# Side-Chain Swaps in a Nanobody Against Mycothiol Maleylpyruvate Isomerase

The target was mycothiol maleylpyruvate isomerase from Amycolatopsis.

Target sequence: MADWTRRLAHEFAIHRLDAESALAEPPVTRYRTEFAEDGIDEFLAFLTPRRARPSGREGIVQVSTDTRTWTVLLQPDGPPMLGEGVPDLTLAGPADEVYRALWGRPNHAENVGDATLLEPLAAP

Starting nanobody, numbered sequentially along the chain: QVQLVESGGGSVQPGGSLRLSCVVSGYTSSISAMGWFRQVPGKGLEWVSGIERKPNPAYYADSVKGRFTISQDNAKNTVYLQMNSLKPEDTAMYYCAALELHPRLGHSIGYWGKGTQVTVSS

Computed backbone of the complex, before any changes:
């Protein structure tokens, strides 16, 4: 699949979250699990490894949904990269909540371990 | 500012067709792409189709390829979704969305319509 199509779909989706947060009482939009997991994969496998700024921290973050797991290596002098290791932080929950968490939007994802490692991983 | 209004939803039997329209008011040359999403009851929001303004490549989710066609008429500031061979699983609220992409400025702006209901049932 063309990376630009994937990028566009998730760009649309993240702006939806911001539009909803401006409303006083709307139901919160939930994303379909497969769509949210695609968004998590795009974030971790494509977007974060291409960041110009280094993470500034060393650590291992496991990102888990009900059906999928990613392991992310934070590097002080480089961008986050997918890899393997025993996690210092596990970010877990339904795919919709984890997707929101990575994009720095309100969410109910659970952090187990060193929660300070989320900041260098998540979107600003 | 930019406002999106969808129309063309309705009820249809399986195998039928519908054409959705999305009229953009306040449309500017800075709109880079338009798209369709759907909110499936009990399952959540998912992307359906997108189209770039120029050049005009069109993109589709795997679940709708070959059945749905996105198109645009820039003279009317309108984007269309032709939906053929409709199935009960296509039942959803369909939303139109627009993006202004400003990659050199490092930001984008998104706009969303209020949606139009499509119901496919016998």
């Amino acid at each position: 699949m063309a990376d630009w199509t994937r990028r566009l779909a998730h760009e649309f989706a993240i702006h939806r979250l911001d539009a909803e947060s401006a409303l006083a009482e709307p139901p919160v939009t939930r994303y379909r699990t497969e769509f949210a997991e695609d968004g998590i994969d795009e974030f971790l496998a494509f977007l974060t490894p291409r960041r110009a700024r280094p993470s500034g921290r060393e650590g291992i973050v496991q990102v888990s949904t009900d059906t999928r797991t990613w392991t992310v290596l934070l590097q002080p002098d480089g961008p986050p990269m997918l890899g393997e290791g025993v996690p210092d932080l596990t970010l877990a929950g339904p795919a919709d909540e984890v997707y929101r968490a990575l994009w720095g939007r309100p969410n109910h994802a659970e952090n187990v371990g060193d929660a300070t490692l989320l900041e260098p991983l998540a979107a600003p | 500012q930019v406002q999106l209004v969808e129309s063309g939803g309705g009820s249809v039997q399986p195998g039928g067709s519908l054409r959705l329209s999305c009229v953009v008011s306040g449309y500017t040359s800075s709109i880079s792409a338009m798209g369709w999403f759907r909110q499936v009851p009990g399952k959540g929001l998912e992307w359906v189709s997108g189209i770039e303004r120029k050049p005009n490549p069109a993109y589709y989710a795997d679940s709708v390829k070959g059945r749905f066609t996105i198109s645009q008429d820039n003279a009317k500031n309108t984007v269309y979704l032709q939906m053929n061979s409709l199935k009960p699983e296509d039942t959803a609220m369909y939303y139109c969305a627009a993006l202004e992409l400003h990659p050199r400025l490092g930001h984008s702006i998104g706009y969303w319509g209020k949606g139009t209901q499509v119901t496919v049932s016998s």

Everything said here about structure and binding comes from computed predictions, not from measurements.

## L99V + L101F

Our first step put two swaps into CDR3, L99V and L101F, and the pair was predicted to impair binding. The starting design stayed as the parent. In it, the binder's Leu99 lay against the target's Glu11 and Phe12, while Leu101 had no lasting contact with the target. The variant's modelled complex was too uncertain to read new contacts from. Valine is smaller than leucine, so it may have covered Phe12 less well, but the two swaps were not separated.

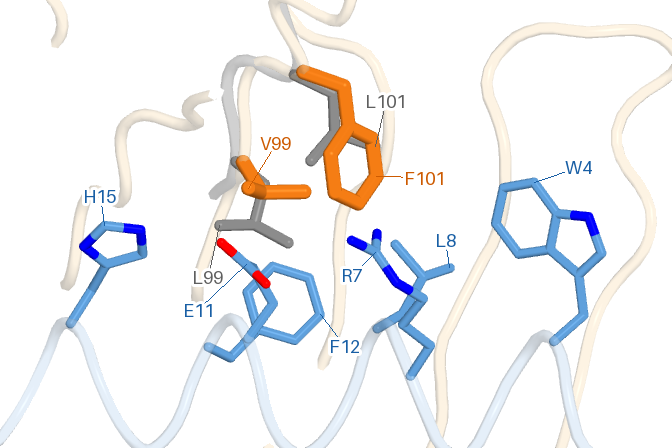
Close-up of L99V and L101F, with the old side chains in gray, the new ones in orange and the target's residues, including Glu11 and Phe12, in blue. The close-ups each come from a single predicted structure, whose polar contacts are dashed; a bond that most other predictions lack is treated as absent in the text.

## E52F + L99F

Next came E52F in CDR2 together with L99F in CDR3. This pair was predicted to be strongly damaging, and the parent was kept. Glu52 had rested on the target's Trp4, and Leu99 on Glu11 and Phe12. The model gave no trustworthy placement for either new phenylalanine, so the contacts don't tell us why the loss was so large, or which swap caused it.

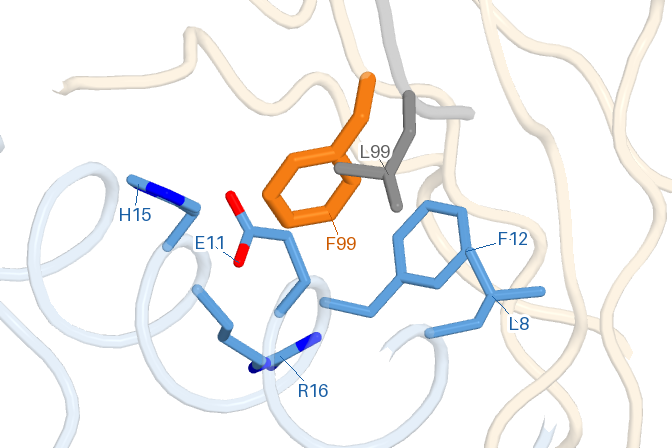
Close-up of L99F near the target's Glu11, Phe12 and His15.

## M34V + I109D

This step joined M34V in CDR1 to I109D in CDR3. It was predicted to be tolerated, with binding about level with the parent's, and neither swap was carried forward. Met34 had only grazed the target's Phe12, and Ile109 had only grazed His15. Val34 and Asp109 did the same. Side chains that touch so little probably have little to lose.

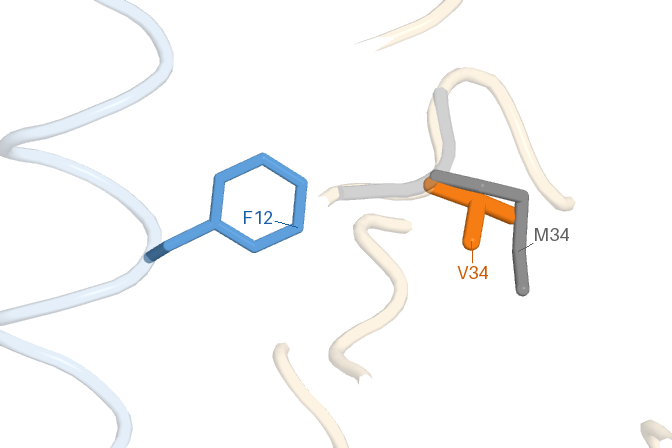
Close-up of M34V beside the target's Phe12.

## G35L + L101F

Here G35L in CDR1 was paired with L101F in CDR3. The variant was a poorer predicted binder, and the parent stayed. Gly35 had made slight contact with the target's Phe12, and Leu101 had made none that lasted. The variant's interface could not be modelled with confidence. Leucine is far larger than glycine and may have been too bulky beside Phe12, though L101F could have contributed.

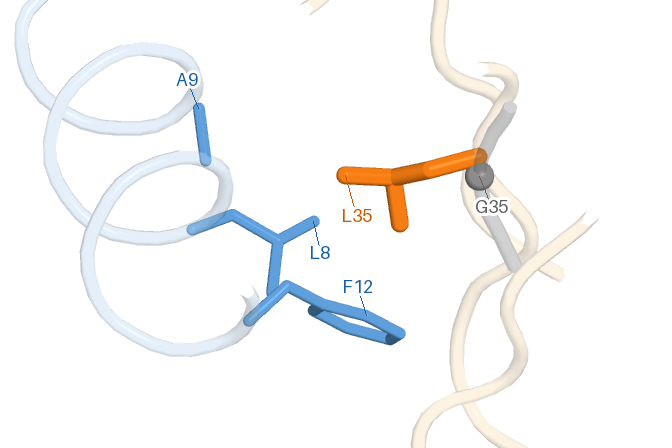
Close-up of G35L near the target's Leu8, Ala9 and Phe12.

## G35A + L99K

We stayed at two familiar positions with G35A and L99K. The pair came out ahead in the prediction, and both swaps went into a new parent. Ala35 now sat firmly against the target's Phe12, where Gly35 had only brushed it. Lys99 kept leucine's contacts with Glu11 and Phe12 and added a salt bridge to Glu11. Some contacts elsewhere were given up, including that of the binder's Tyr95 with the target's Arg16. The likeliest gain was in charge: a positive lysine suits a negative glutamate. Still, the swaps arrived together.

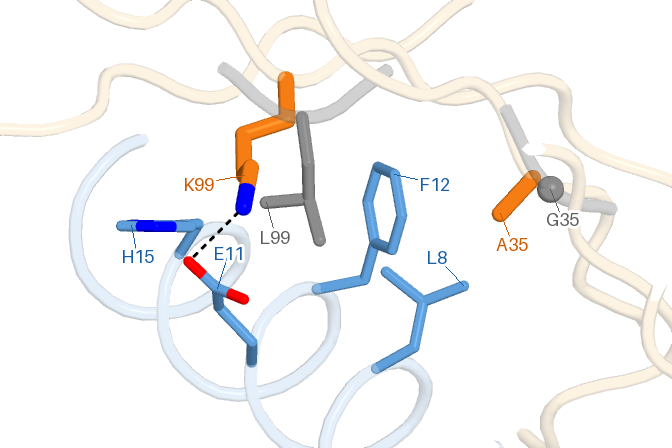
Close-up of L99K and G35A near the target's Leu8, Glu11, Phe12 and His15.

## N56L + I109R + G110L

Three swaps came next: N56L in CDR2, with I109R and G110L in CDR3. Together they were predicted to improve binding, and all three were carried into the new parent. Neither position 56 nor position 109 had a lasting target contact before or after. Position 110 changed most. Gly110 had just reached the target's His15, whereas Leu110 lay against Glu11, Phe12 and His15, and its backbone hydrogen-bonded to His15. The added nonpolar surface probably helped, although the trio was never split. One blemish was that the binder's Arg38 now sat near the target's Arg32, positive beside positive.

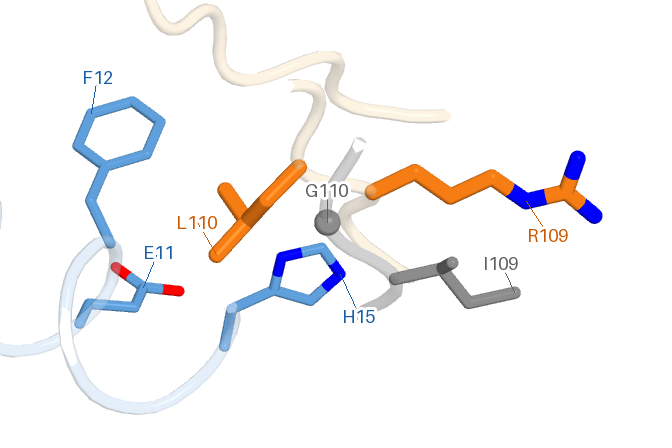
Close-up of G110L and I109R near the target's Glu11, Phe12 and His15.

## K99L + R104E + L110G

This CDR3 step combined K99L, R104E and L110G, so positions 99 and 110 returned to their starting residues. The predicted effect was strongly negative, and the parent was unchanged. Leu99 still touched the target's Glu11 and Phe12 but had no salt bridge. Gly110 kept only a trace of contact with His15. Position 104 met nothing on the target in either form. A hydrogen bond from the binder's Ser108 to Glu11 appeared, yet it evidently did not make up for the lost charge pairing and nonpolar contact.

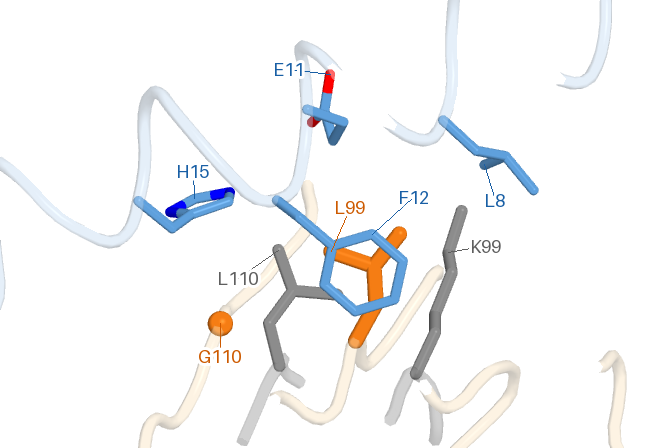
Close-up of K99L and L110G near the target's Leu8, Glu11, Phe12 and His15.

## E52F + K99Y

With E52F, CDR2 was back in play, this time beside K99Y in CDR3. The pair was predicted to be strongly damaging, and the parent held. Before the change, Glu52 made faint contact with the target's Trp4, while Lys99 paired with Glu11 and covered Phe12. No reliable arrangement came out of the model afterwards. Tyrosine cannot supply lysine's positive charge opposite Glu11, which may be part of the story. E52F may be another part.

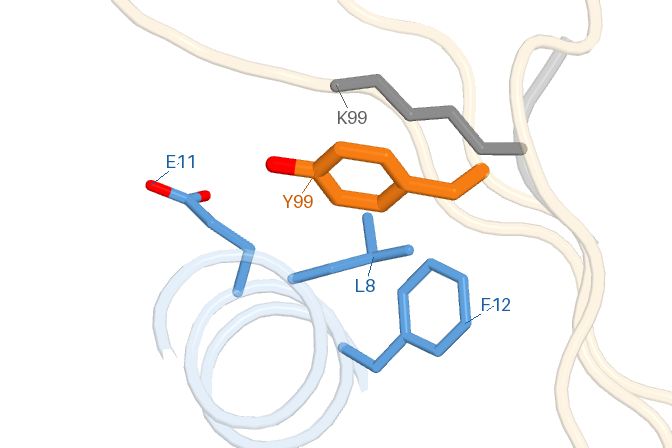
Close-up of K99Y near the target's Leu8, Glu11 and Phe12.

## A35V + S108F + L110E

This step took in A35V in CDR1 and S108F and L110E in CDR3. The trio came out behind in the prediction, and none of it was kept. Val35 held on to the target's Phe12 and added Leu8. Phe108 lost the light touch that Ser108 had on Glu11. Glu110 still reached Phe12 and His15, with a hydrogen bond to His15, but it also sat close to Glu11. Two negative charges side by side would be expected to repel, which is a plausible reason for the loss.

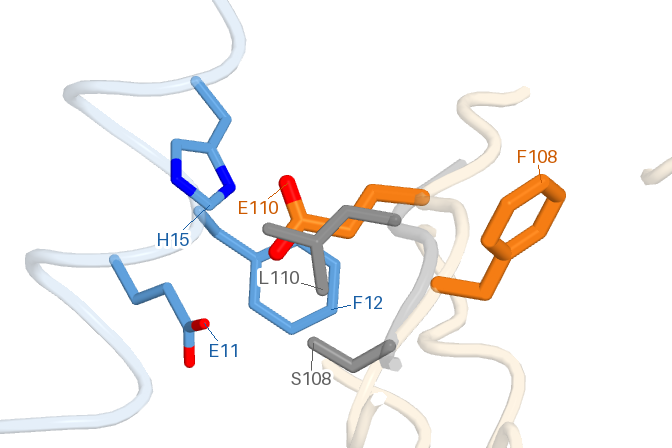
Close-up of L110E and S108F near the target's Glu11, Phe12 and His15.

## K99L + L110G

Now the same two reversions, K99L and L110G, were tried without R104E. Again the predicted effect was strongly negative, and the parent stayed. Leu99 kept its contacts with the target's Glu11 and Phe12 but lost the salt bridge, and Gly110 slipped back to a bare touch on His15. The comparison is useful: R104E was not needed for a large loss. What it could not show was how the loss divided between positions 99 and 110.

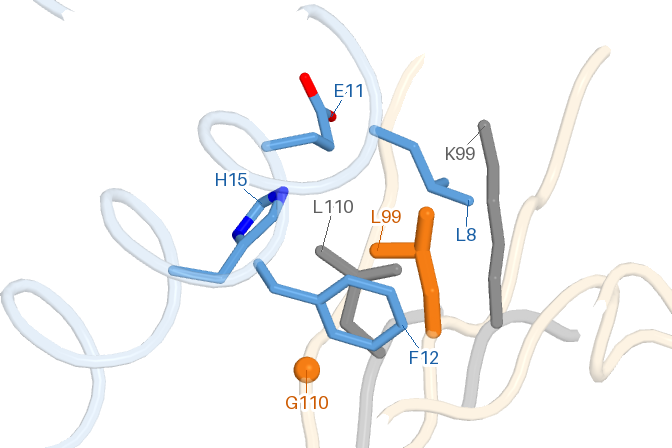
Close-up of K99L and L110G, without R104E, near the target's Glu11, Phe12 and His15.

## E52Y + A97I + S108R

E52Y in CDR2 was joined here by A97I and S108R in CDR3. This set was predicted to impair binding badly, and the parent was retained. Ala97 had been settled against the target's Phe12, while Glu52 and Ser108 had only light contacts, with Trp4 and Glu11 respectively. The variant's pose was too doubtful to interpret. Arg108 had a charge that could in principle suit Glu11, but the contacts cannot tell us what went wrong.

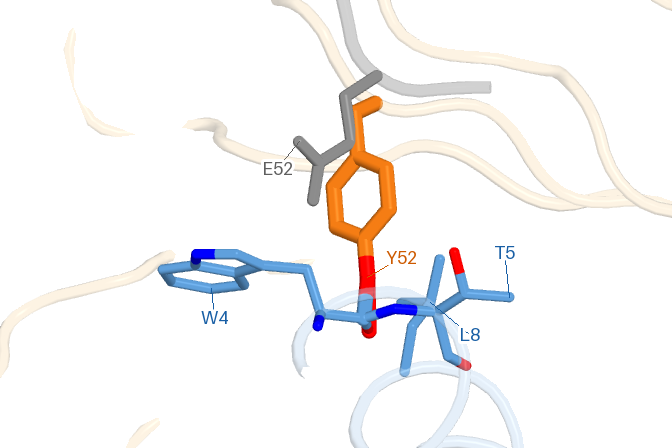
Close-up of E52Y near the target's Trp4, Thr5 and Leu8.

## A97I + A98F

Two neighbours in CDR3 changed together, A97I and A98F. The pair was a much poorer predicted binder, so the parent remained. Ile97 still lay on the target's Phe12, but Phe98 lost the small contact that Ala98 had there. The backbone hydrogen bond from the binder's Leu110 to His15 disappeared too. Perhaps the larger side chains disturbed the loop around them.

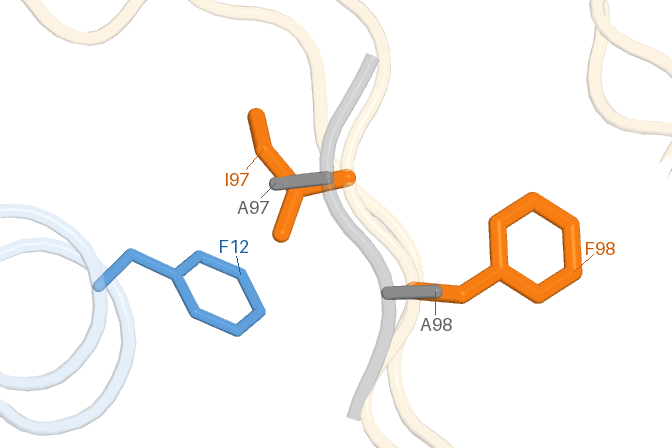
Close-up of A97I and A98F beside the target's Phe12.

## A97W + A98Y + L110R

The same stretch of CDR3 then received A97W, A98Y and L110R. Together they were predicted to be strongly damaging, and the parent was kept. It had relied on Ala97 against the target's Phe12 and on Leu110 across Glu11, Phe12 and His15. The new interface could not be placed with confidence. Tryptophan is much larger than alanine and may not have fitted, but three simultaneous swaps leave the cause open.

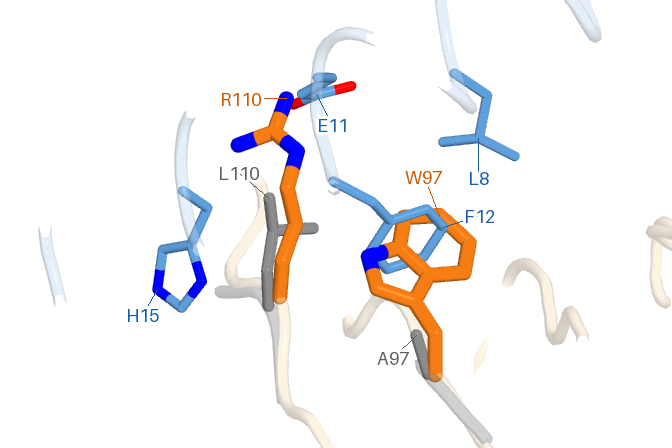
Close-up of L110R and A97W, with the variant laid onto the parent's pose, near the target's Leu8, Glu11, Phe12 and His15.

## A33L + L110G

A33L in CDR1 was tested alongside L110G in CDR3. The predicted effect was strongly negative, and the parent stood. Leu33 did settle on the target's Leu8 and Phe12, which Ala33 had only skimmed. Meanwhile, Gly110 gave up most of Leu110's contacts and its backbone hydrogen bond. The loss of nonpolar surface at 110 probably outweighed the gain at 33, so this was no clean verdict on A33L.

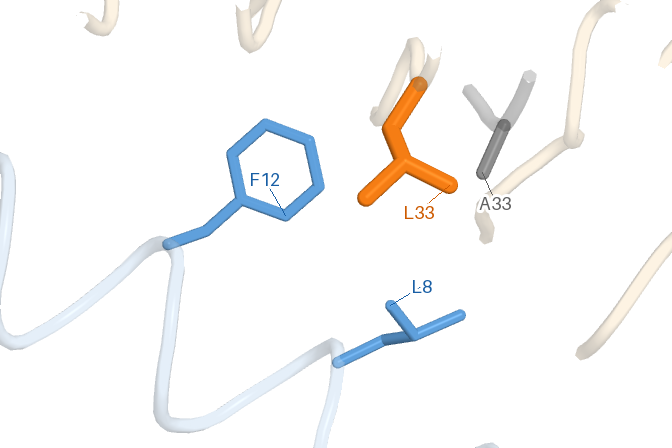
Close-up of A33L near the target's Leu8 and Phe12.

## A97S + S108K + L110V

This CDR3 trio was A97S, S108K and L110V. It was predicted to impair binding, and the parent did not change. Ser97 stayed against the target's Phe12, and Lys108 formed a salt bridge with Glu11. Val110 kept Phe12 and His15 but lost both its contact with Glu11 and the backbone hydrogen bond to His15. The new charge pair was not enough, perhaps because valine is smaller than leucine and covered less.

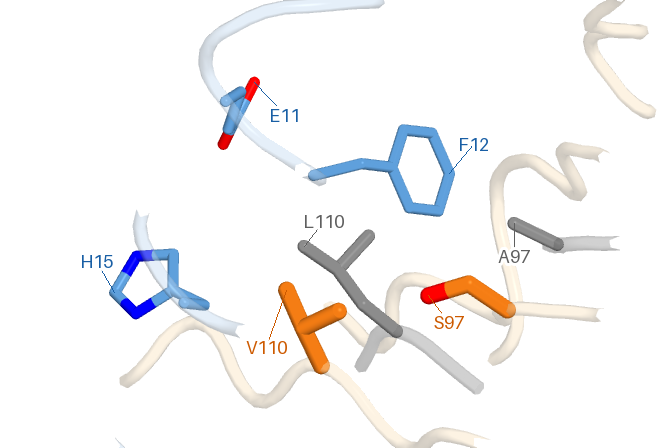
Close-up of L110V and A97S near the target's Glu11, Phe12 and His15.

## A33Y + A98Y

Two tyrosines came in at once, A33Y in CDR1 and A98Y in CDR3. The pair was predicted to be advantageous, and both joined the new parent. Tyr33 lay against the target's Leu8 and Phe12, where Ala33 had made only passing contact. Tyr98 touched Phe12 no more than Ala98 had. The binder's Lys99 also spread over Leu8 and Glu11. A large aromatic side chain suits this nonpolar patch, so Tyr33 was the likelier contributor, though not a proven one.

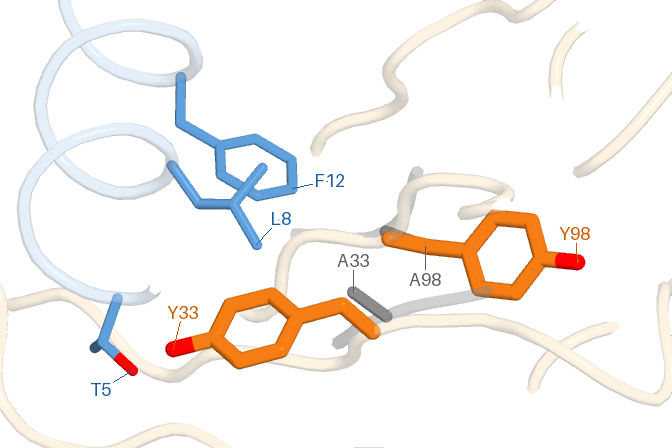
Close-up of A33Y and A98Y near the target's Thr5, Leu8 and Phe12.

## M34A + Y98A

The follow-up paired M34A with Y98A, which undid one of those tyrosines. The result was predicted to be neutral, and the parent kept both Met34 and Tyr98. Position 34 had no lasting contact with the target in either form, and position 98 only skimmed Phe12 throughout. This suggests that Tyr98 added little, unless M34A masked a small loss.

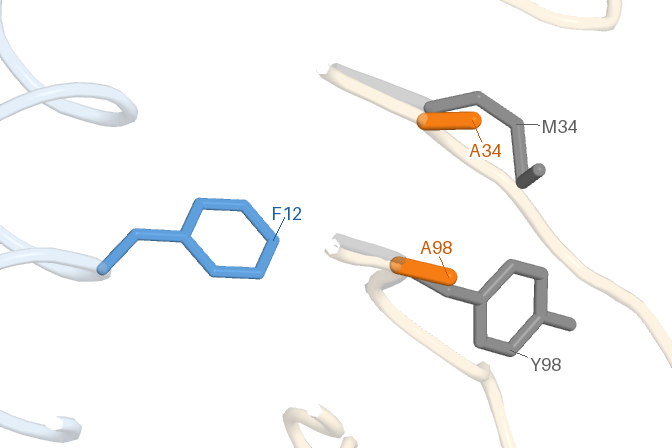
Close-up of Y98A and M34A beside the target's Phe12.

## E52H + Y59M

In this step both swaps were in CDR2: E52H and Y59M. They were predicted to be strongly damaging, and the parent was left as it was. Glu52 had rested on the target's Trp4, and Tyr59 on Ala2 and Thr5. The variant had no dependable modelled pose. Methionine lacks tyrosine's aromatic ring, which may have mattered, but nothing here separates it from E52H.

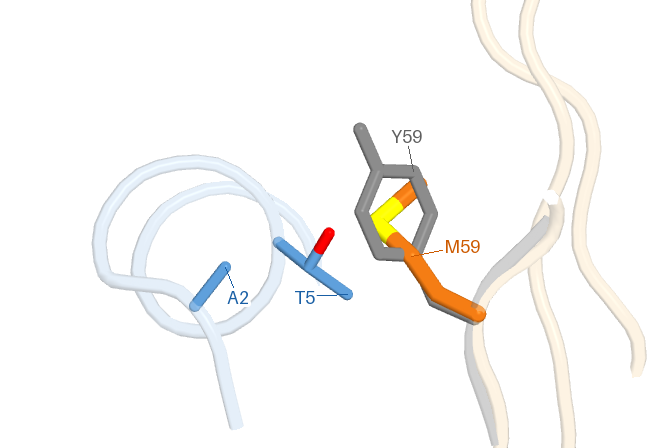
Close-up of Y59M, with the variant laid onto the parent's pose, near the target's Ala2 and Thr5.

## The overall best

The best design was the parent that came out of A33Y + A98Y. It carried A33Y, G35A, N56L, A98Y, L99K, I109R and G110L, and it was a far better predicted binder than the starting nanobody.

Final nanobody sequence: QVQLVESGGGSVQPGGSLRLSCVVSGYTSSISYMAWFRQVPGKGLEWVSGIERKPLPAYYADSVKGRFTISQDNAKNTVYLQMNSLKPEDTAMYYCAYKELHPRLGHSRLYWGKGTQVTVSS

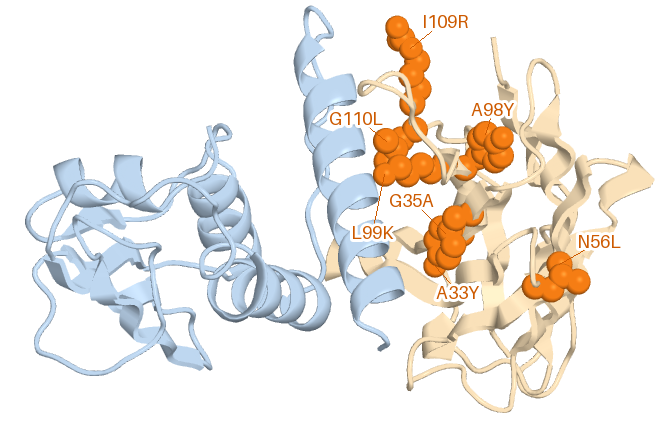
The whole final complex, with the target in pale blue, the binder in pale orange and the side chains that differ from the start as orange spheres.

## What this target wants from a binder

The predictions favor a nonpolar surface around the target's Leu8 and Phe12, with a positive charge facing Glu11. At binder position 99, lysine met both needs. Valine, phenylalanine, leucine and tyrosine all appeared in losing sets, though always with other swaps. At position 110, leucine was favored. Glycine, valine, glutamate and arginine there all came with losses, and a negative charge near Glu11 looks especially unwise.

Position 33 favored a large aromatic, tyrosine, while leucine was tried only alongside the doubtful L110G. Position 35 favored small alanine; valine and leucine fell behind in mixed sets. Alanine is also the safest choice at 97. Isoleucine, tryptophan and even small serine lost there, so size alone cannot be the rule.

In CDR2, the predictions favor keeping Glu52 against Trp4 and Tyr59 against Ala2 and Thr5. Phenylalanine, tyrosine and histidine at 52 all appeared in strongly damaging sets, for reasons the contacts leave unclear. At 108, an extra positive charge toward Glu11 did not rescue its companions. Positions 34 and 98 seem more forgiving, although bulky changes at 98 alongside changes at 97 did badly.

The framework carries much of the interface too. Phe37, Leu45, Trp47 and Trp112 supply broad contacts, and Glu46 pairs with the target's Arg32. None of these was varied, so keeping them is a matter of caution rather than a tested lesson. Near Arg32, added positive charge is best avoided.